The target is riboflavin kinase from Archaeoglobus fulgidus.

Target sequence: MVRDIKTFKFFEVLLIYEMLEVLKALAMMNATRKVVKISSKELAEHIGQSLQTAARKLKELEDEGLIDRTLTKDGQFVVITEKGKQLLYKEYMDYKKIFDDEGTIKIKGEVFSGVGEGRYYVSLEGYRKQFREKLGFDPYPGTLNLRIPKEEMYFRRRLDEERGILIEGFSTEDRTFGEVKAFKCRINGIEGAIVIPKRTHYPAEILEVISPVKLRDKLGLKDGDFVEVEVIL

Starting minibinder sequence: SRAAFLAMVREMAERFADESERMIERLARENAESPEPSPERARDIARLRRLLPERRAAVARAASLSDYLSVYARMRRIFNKF

Predicted structure:
Amino acid sequence: MVRDIKTFKFFEVLLIYEMLEVLKALAMMNATRKVVKISSKELAEHIGQSLQTAARKLKELEDEGLIDRTLTKDGQFVVITEKGKQLLYKEYMDYKKIFDDEGTIKIKGEVFSGVGEGRYYVSLEGYRKQFREKLGFDPYPGTLNLRIPKEEMYFRRRLDEERGILIEGFSTEDRTFGEVKAFKCRINGIEGAIVIPKRTHYPAEILEVISPVKLRDKLGLKDGDFVEVEVIL
Amino acid sequence: SRAAFLAMVREMAERFADESERMIERLARENAESPEPSPERARDIARLRRLLPERRAAVARAASLSDYLSVYARMRRIFNKF
């Protein structure tokens, strides 16, 4: 309701720009990597504003949850929060789109062991036939399961907006299986595909990867290892 | 130009104040008429009512963009609770 007011949209855009200017200055001072001692005077000089304006803008960032700060007798200490990093990541991704090949993205994920259901679904002929025809490989019966960390969720959610390759649902006498959205990918040069059921109760941070080979064995992966998935959009 | 931009900001700030006043009164009426009125919402509405004069004073003073944004940020956080 409040979001439908044109004046709110106008000021929201301006506020975001103001907050990004200050976040960028703090990030240039390493506040994304560690807690950093930063005075309001140092910030004021960096952004070309008065001391009072810099102090107010720091307060606003803290109130918006974009930074954490601690005031001590020895000074002011600042770190950019996960929320603040996500705002900066969005800016970085816009520039990345400008300079990178628009046909791919890279998503990092942590390997974990699922409950084994991937083997069953990948082996179903109704899906497997389509994997061969549409993805160009016959999958190893199993999935590589990845948990996408919070800082990577921007890239993960991009897949929800992309069309991908449709794997159609089908029925057997016993049950109906839903449609799946697929994206061809590579992990360390090895061919695969991300598979996302369109009507799923899976948490958004969970991704499953199929491949003609057992990726865990081929790449020597263990639970807790991180991999980078190069996704073809 | 810079002068044209600031004139637009002032006009939008005046419109924002008018729309906010109407929204505050609507929210107050809805809470008061609820089967279970919320004391937390009543406190937030009171905070908005205190902030609205600061916004209007900034418009009357021809305050800086930073001043408009400061009051907007405070009101925004409260409005987002509703």

The structures and binding outcomes here are all computed, with no measurements behind them.

The predicted affinity conferred by changing binder leucine 69 to tyrosine trails far behind that of the starting design. Leu69, on helix 3, rests against the target's Leu14, Leu15 and Glu18. With tyrosine there, the binder cannot be placed reliably on the target, so there are no new contacts to compare. A rigid, hydroxyl-tipped ring is plausibly too large or too polar for this spot. The starting design remains the parent sequence, on which the next step builds.

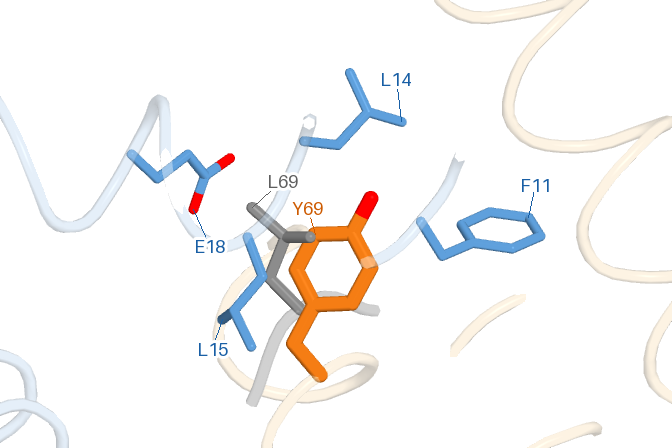
Leucine 69 to tyrosine, with the old side chain in gray, the new one in orange, and target Phe11, Leu14, Leu15 and Glu18 in blue. Dashes in these pictures mark polar contacts in a single prediction; the text counts only contacts that most of the models share.

My read on arginine 55 to methionine, on helix 2, is a probable gain in predicted affinity. Arg55 leans on target Phe11, whereas Met55 makes no lasting contact with the target. The binder also loses hydrogen bonds from the Ser66 backbone to target Arg56 and from Ser70 to target Glu60. These contacts do not explain the gain, though removing a charge beside a hydrophobic patch may help. Met55 joins the parent sequence.

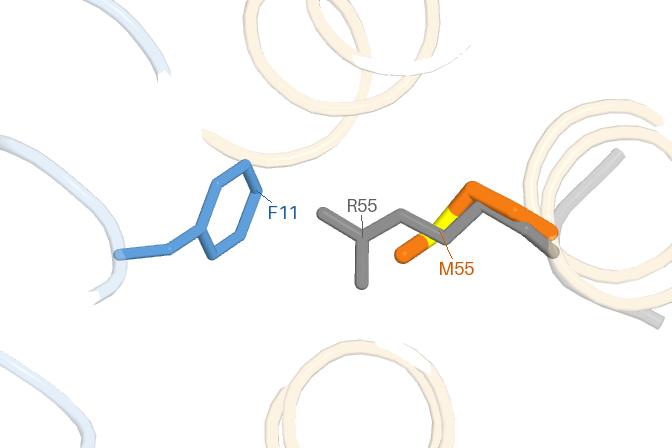
Arginine 55 to methionine, shown with target Phe11.

Bearing the arginine 76 to lysine substitution, the binder is expected to bind the target less strongly. Arg76, on helix 3, forms salt bridges with target Glu12 and Glu64 and lies against Leu15. Lysine keeps those bridges but touches target Phe8 instead of Leu15, while hydrogen bonds and packing shift elsewhere. Positive charge alone is apparently not enough, and arginine's longer reach and flat guanidinium group may fit better between the glutamates. Arg76 stays.

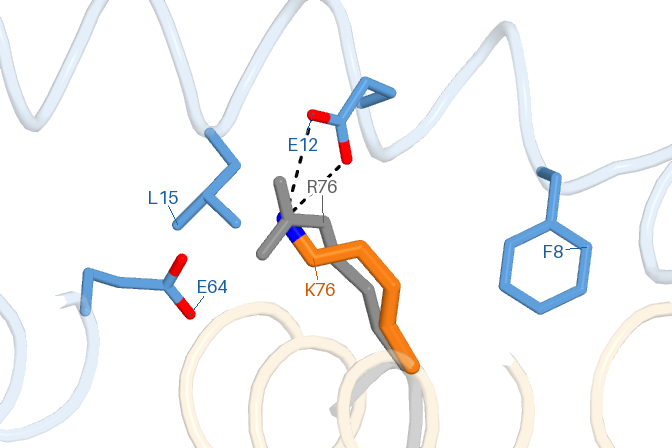
Arginine 76 to lysine, shown with target Phe8, Glu12, Leu15 and Glu64.

According to the structural model, changing methionine 23 to leucine leaves binding essentially unaffected. Met23, on helix 1, sits against target Ile5, while the shorter, branched leucine only grazes Ile5 and Val2. Binder Arg15 also comes near the like-charged target Lys6, and binder Tyr72 gains a hydrogen bond to the backbone of target Glu12. Another nonpolar side chain seems acceptable here even with looser packing, but the parent sequence keeps methionine.

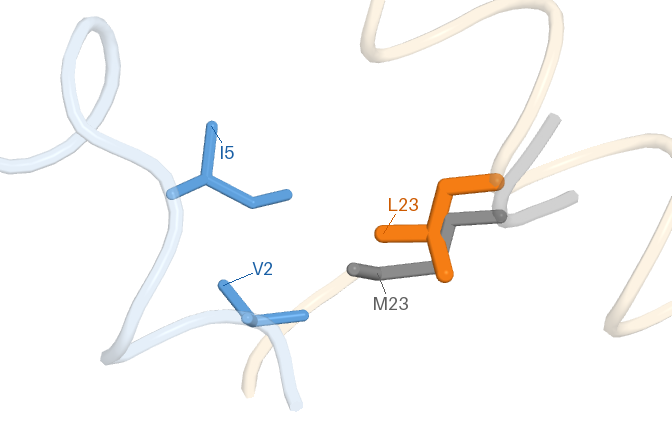
Methionine 23 to leucine, shown with target Val2 and Ile5.

Benchmarked against the parent sequence, the tyrosine 72 to tryptophan variant ranks lower for predicted binding. Tyr72, on helix 3, nestles among target Phe8, Phe11, Glu12 and Leu15, and hydrogen bonds to Glu12 and the Phe8 backbone. Tryptophan meets the same residues without those bonds, and neighboring binder Ala73 loses touch with target Leu15. Either the missing bonds or the bulk of the indole could be responsible, and this step cannot separate them. The substitution is dropped.

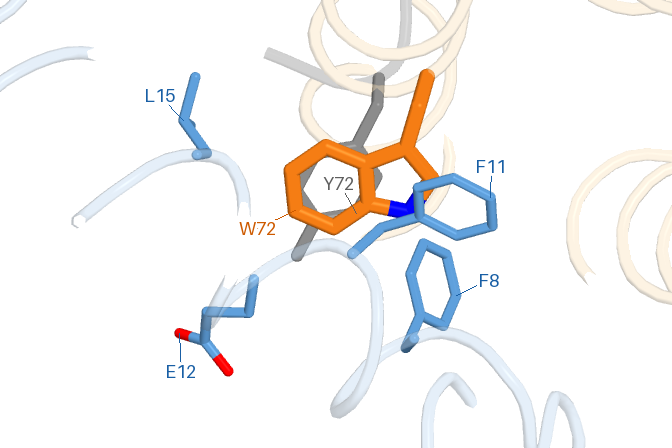
Tyrosine 72 to tryptophan, shown with target Phe8, Phe11, Glu12 and Leu15.

The computed affinity conferred by changing methionine 12 to asparagine roughly equals that of the parent sequence. Met12, on helix 1, covers target Thr7, Phe10 and Phe11. Asparagine gives up Thr7 but still reaches both rings, and among other shifts binder Ser66 gains a hydrogen bond to target Glu18. Despite its aromatic neighbors, this position does not appear to need a hydrophobic side chain. Met12 is retained.

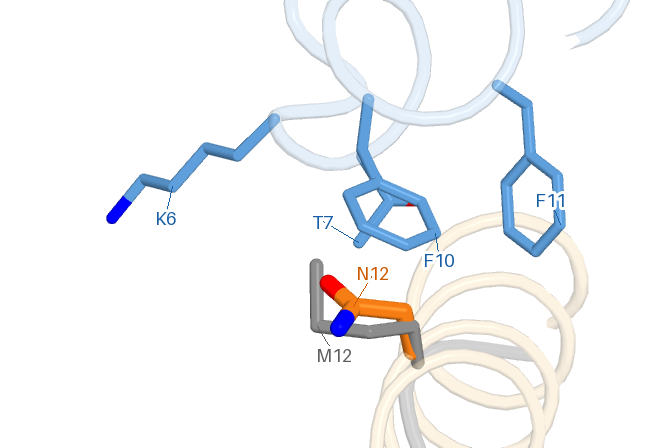
Methionine 12 to asparagine, shown with target Lys6, Thr7, Phe10 and Phe11.

My read on phenylalanine 16 to serine is that it probably costs a little predicted affinity. Phe16, on helix 1, lies against target Phe8 and Phe11. Serine reaches neither ring, and instead touches and hydrogen bonds to target Thr7. That bond, along with a new one from binder Ser66 to target Glu18, may partly offset the lost aromatic packing, which would explain why so large a change in size costs so little. The parent sequence keeps Phe16.

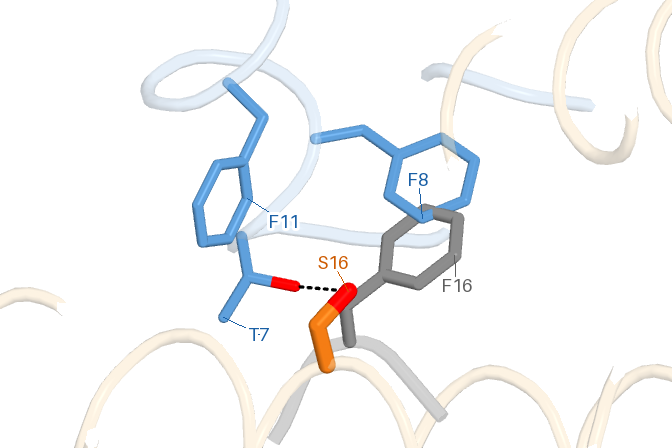
Phenylalanine 16 to serine, shown with target Thr7, Phe8 and Phe11.

Bearing the tyrosine 72 to phenylalanine substitution, the binder is predicted to bind the target more strongly. The ring still sits among target Phe8, Phe11, Glu12 and Leu15, but the hydroxyl and its hydrogen bonds are gone. A buried hydroxyl must shed its water, and here its bonds may not repay that cost. Since phenylalanine and tryptophan both lose those bonds, tryptophan's setback now looks more like a matter of size. Phe72 is carried forward alongside Met55.

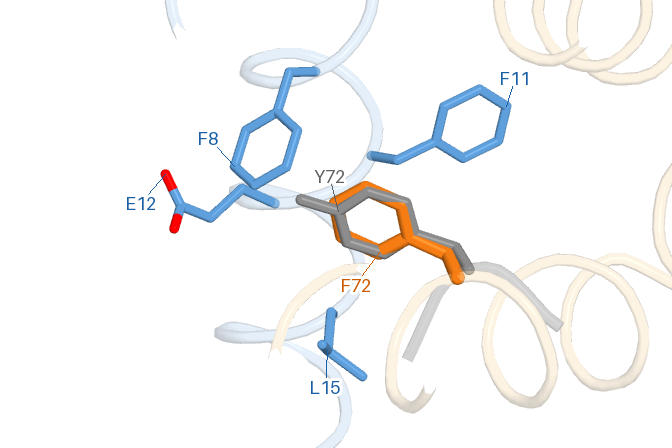
Tyrosine 72 to phenylalanine, shown with target Phe8, Phe11, Glu12 and Leu15.

In the modelled complex, changing arginine 15 to lysine leaves binding about where it was. Arg15, on helix 1, rests on target Thr7, which lysine only brushes. Further along the helix, binder Arg26 loses its salt bridge with target Asp4, while binder Glu30 picks up contact with target Met1. Close packing from position 15 seems to matter little, at least while the positive charge is preserved. The substitution is not adopted.

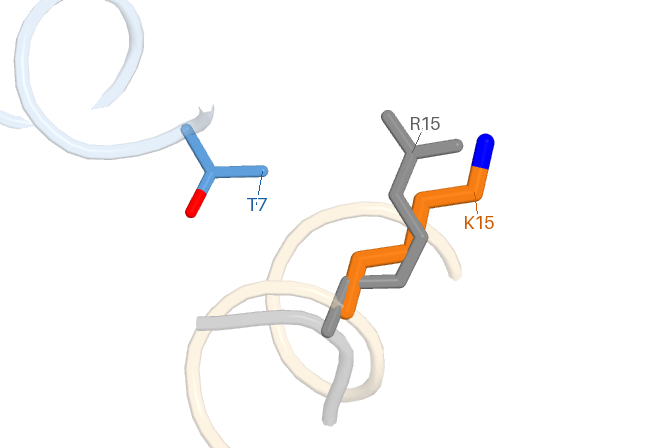
Arginine 15 to lysine, shown with target Thr7.

Set against the parent sequence, the methionine 12 to glutamate variant ranks about equally for predicted binding. Like asparagine, glutamate keeps contact with target Phe10 and Phe11 and lets go of Thr7. Its methylene groups can plausibly lie on the rings while the carboxylate stays in water. With nonpolar, polar and acidic side chains performing alike, binder position 12 looks permissive. Methionine again stays.

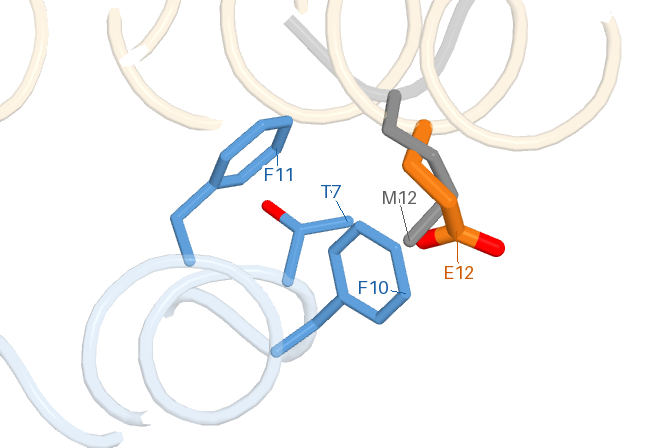
Methionine 12 to glutamate, shown with target Thr7, Phe10 and Phe11.

The modelled affinity conferred by changing phenylalanine 72 to isoleucine falls far short of the parent sequence's. Where the ring touches target Phe8, Phe11, Glu12 and Leu15, isoleucine reaches only Phe11. Binder Arg76 also loses its salt bridge with target Glu12 and ends up near the like-charged target Arg3. Hydrophobicity alone does not seem to suffice: a short, beta-branched side chain probably leaves the site underfilled and unsettles its neighbors. Phe72 remains.

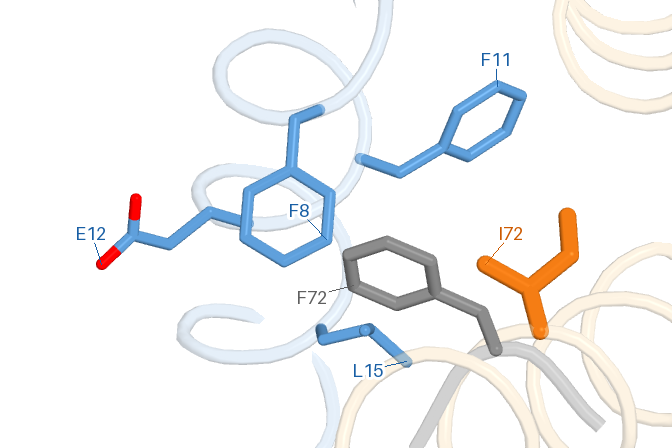
Phenylalanine 72 to isoleucine, shown with target Phe8, Phe11, Glu12 and Leu15.

For alanine 73 to leucine, I read the prediction as a probable gain in affinity. Ala73, on helix 3, touches only target Leu15. Leucine keeps that contact and extends to target Glu60 and Glu64, while binder Arg77 stops packing against Glu64. The larger side chain likely fills space that alanine leaves open, with the glutamates' carbon stems offering nonpolar surface despite their charged tips. Leu73 enters the parent sequence with Met55 and Phe72.

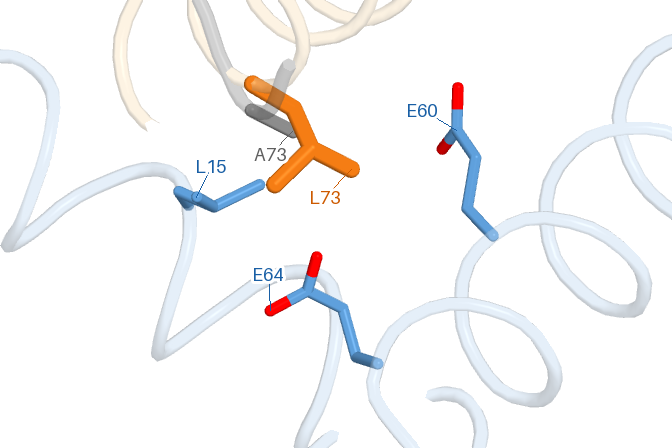
Alanine 73 to leucine, shown with target Leu15, Glu60 and Glu64.

Carrying the methionine 23 to glutamine substitution, the binder is expected to bind the target far less strongly. In the current parent sequence, Met23 lies against target Met1, Asp4 and Ile5. With glutamine, no trustworthy bound arrangement emerges, so the cause can only be inferred. Glutamine is close to methionine in length, and leucine is tolerated in an earlier parent sequence, which points to the polar amide as the problem. Met23 is kept.

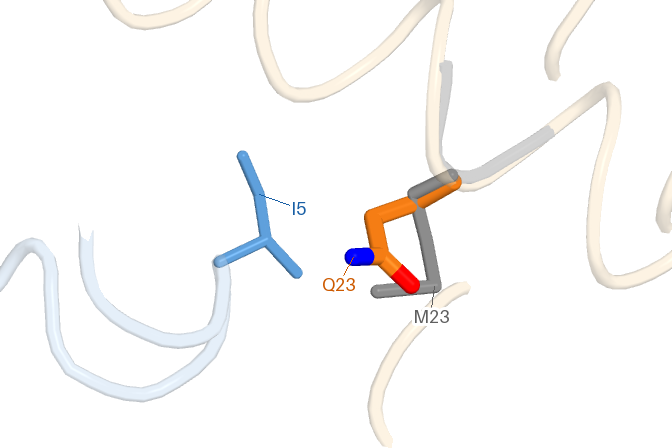
Methionine 23 to glutamine, with the old binder laid onto the new pose and target Ile5 drawn.

According to the structural model, changing glutamate 30 to asparagine makes no real difference to binding. Glu30, on helix 1, only skims target Met1, and asparagine finds no consistent partner. Binder Met23 and Leu27 both lose contact with Met1, and Met23 trades target Asp4 for Val2. This edge of the interface seems able to rearrange at little cost. The parent sequence is unchanged.

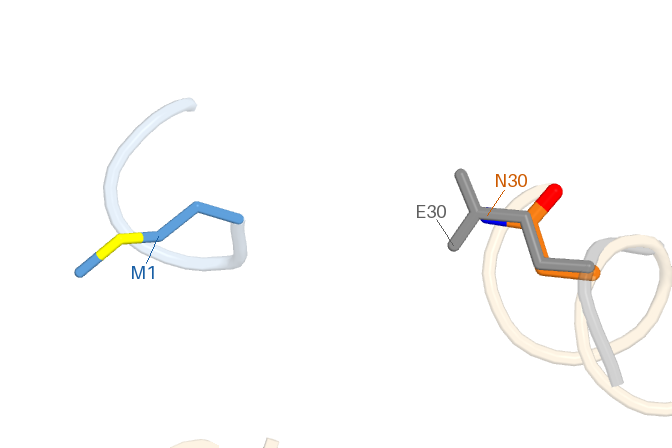
Glutamate 30 to asparagine, shown with target Met1.

Compared with the parent sequence, the alanine 13 to leucine variant ranks far lower for predicted binding. Ala13, on helix 1, makes only glancing contact with target Phe11, and leucine packs against that ring. Elsewhere, binder Glu19 stops packing against target Thr7, binder Ser70 stops packing against target Arg56, and binder Ser66 rearranges its hydrogen bonds. The local contacts do not account for so large a loss, but the distant shifts suggest that the added bulk changes how the binder sits. Ala13 stays.

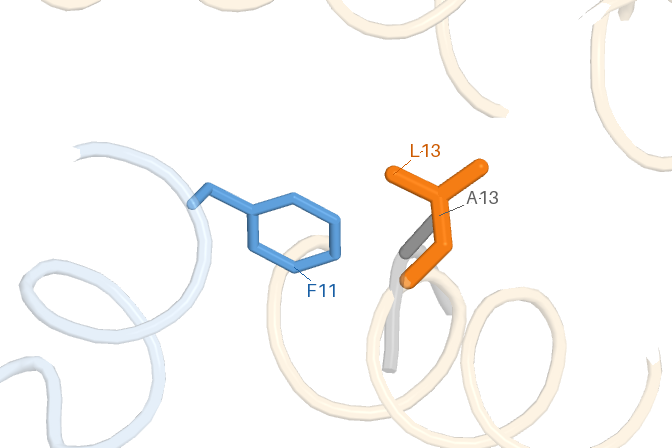
Alanine 13 to leucine, shown with target Phe11.

The best design overall combines arginine 55 to methionine, tyrosine 72 to phenylalanine and alanine 73 to leucine. It ranks far above the starting design for predicted binding, and its interface is modelled with confidence.

Final sequence: SRAAFLAMVREMAERFADESERMIERLARENAESPEPSPERARDIARLRRLLPEMRAAVARAASLSDYLSVFLRMRRIFNKF

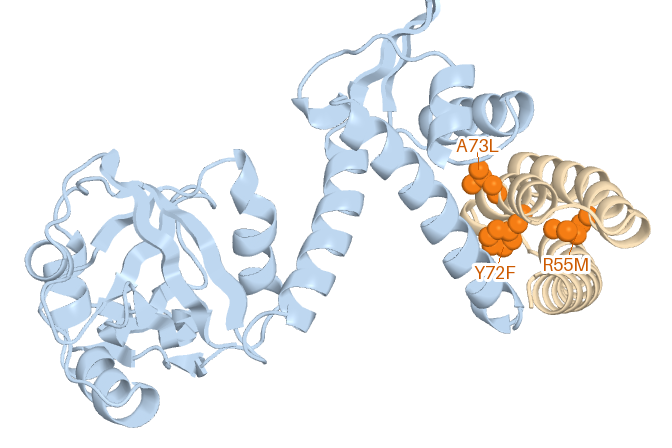
The whole final complex, with the target in pale blue, the binder in pale orange, and the substituted Met55, Phe72 and Leu73 as orange spheres.

The predictions favor a binder whose helix 3 lays well-fitted nonpolar side chains over the target's Phe8, Phe11, Leu14 and Leu15. Among the residues tried, that means leucine at binder position 69, phenylalanine at 72 and leucine at 73. Arginine is preferred to lysine at 76, where it bridges target Glu12 and Glu64. Around this core, binder Ser66, Asp67, Ser70 and Arg77 make polar contacts along target Glu18, Arg56, Glu60 and Glu64, and binder Phe79 covers target Val2, Ile5 and Phe8, though no step tests these positions.

On the binder's other helices, the predictions favor a small residue at 13, a nonpolar one at 23, methionine over arginine at 55 and, slightly, phenylalanine over serine at 16. Positions 12, 15 and 30 accept the substitutions tried without benefit. The choices to avoid above all are tyrosine at 69, isoleucine at 72, glutamine at 23 and leucine at 13. At position 72, neither extra hydrogen bonds nor a larger ring is predicted to serve as well as a plain phenyl group.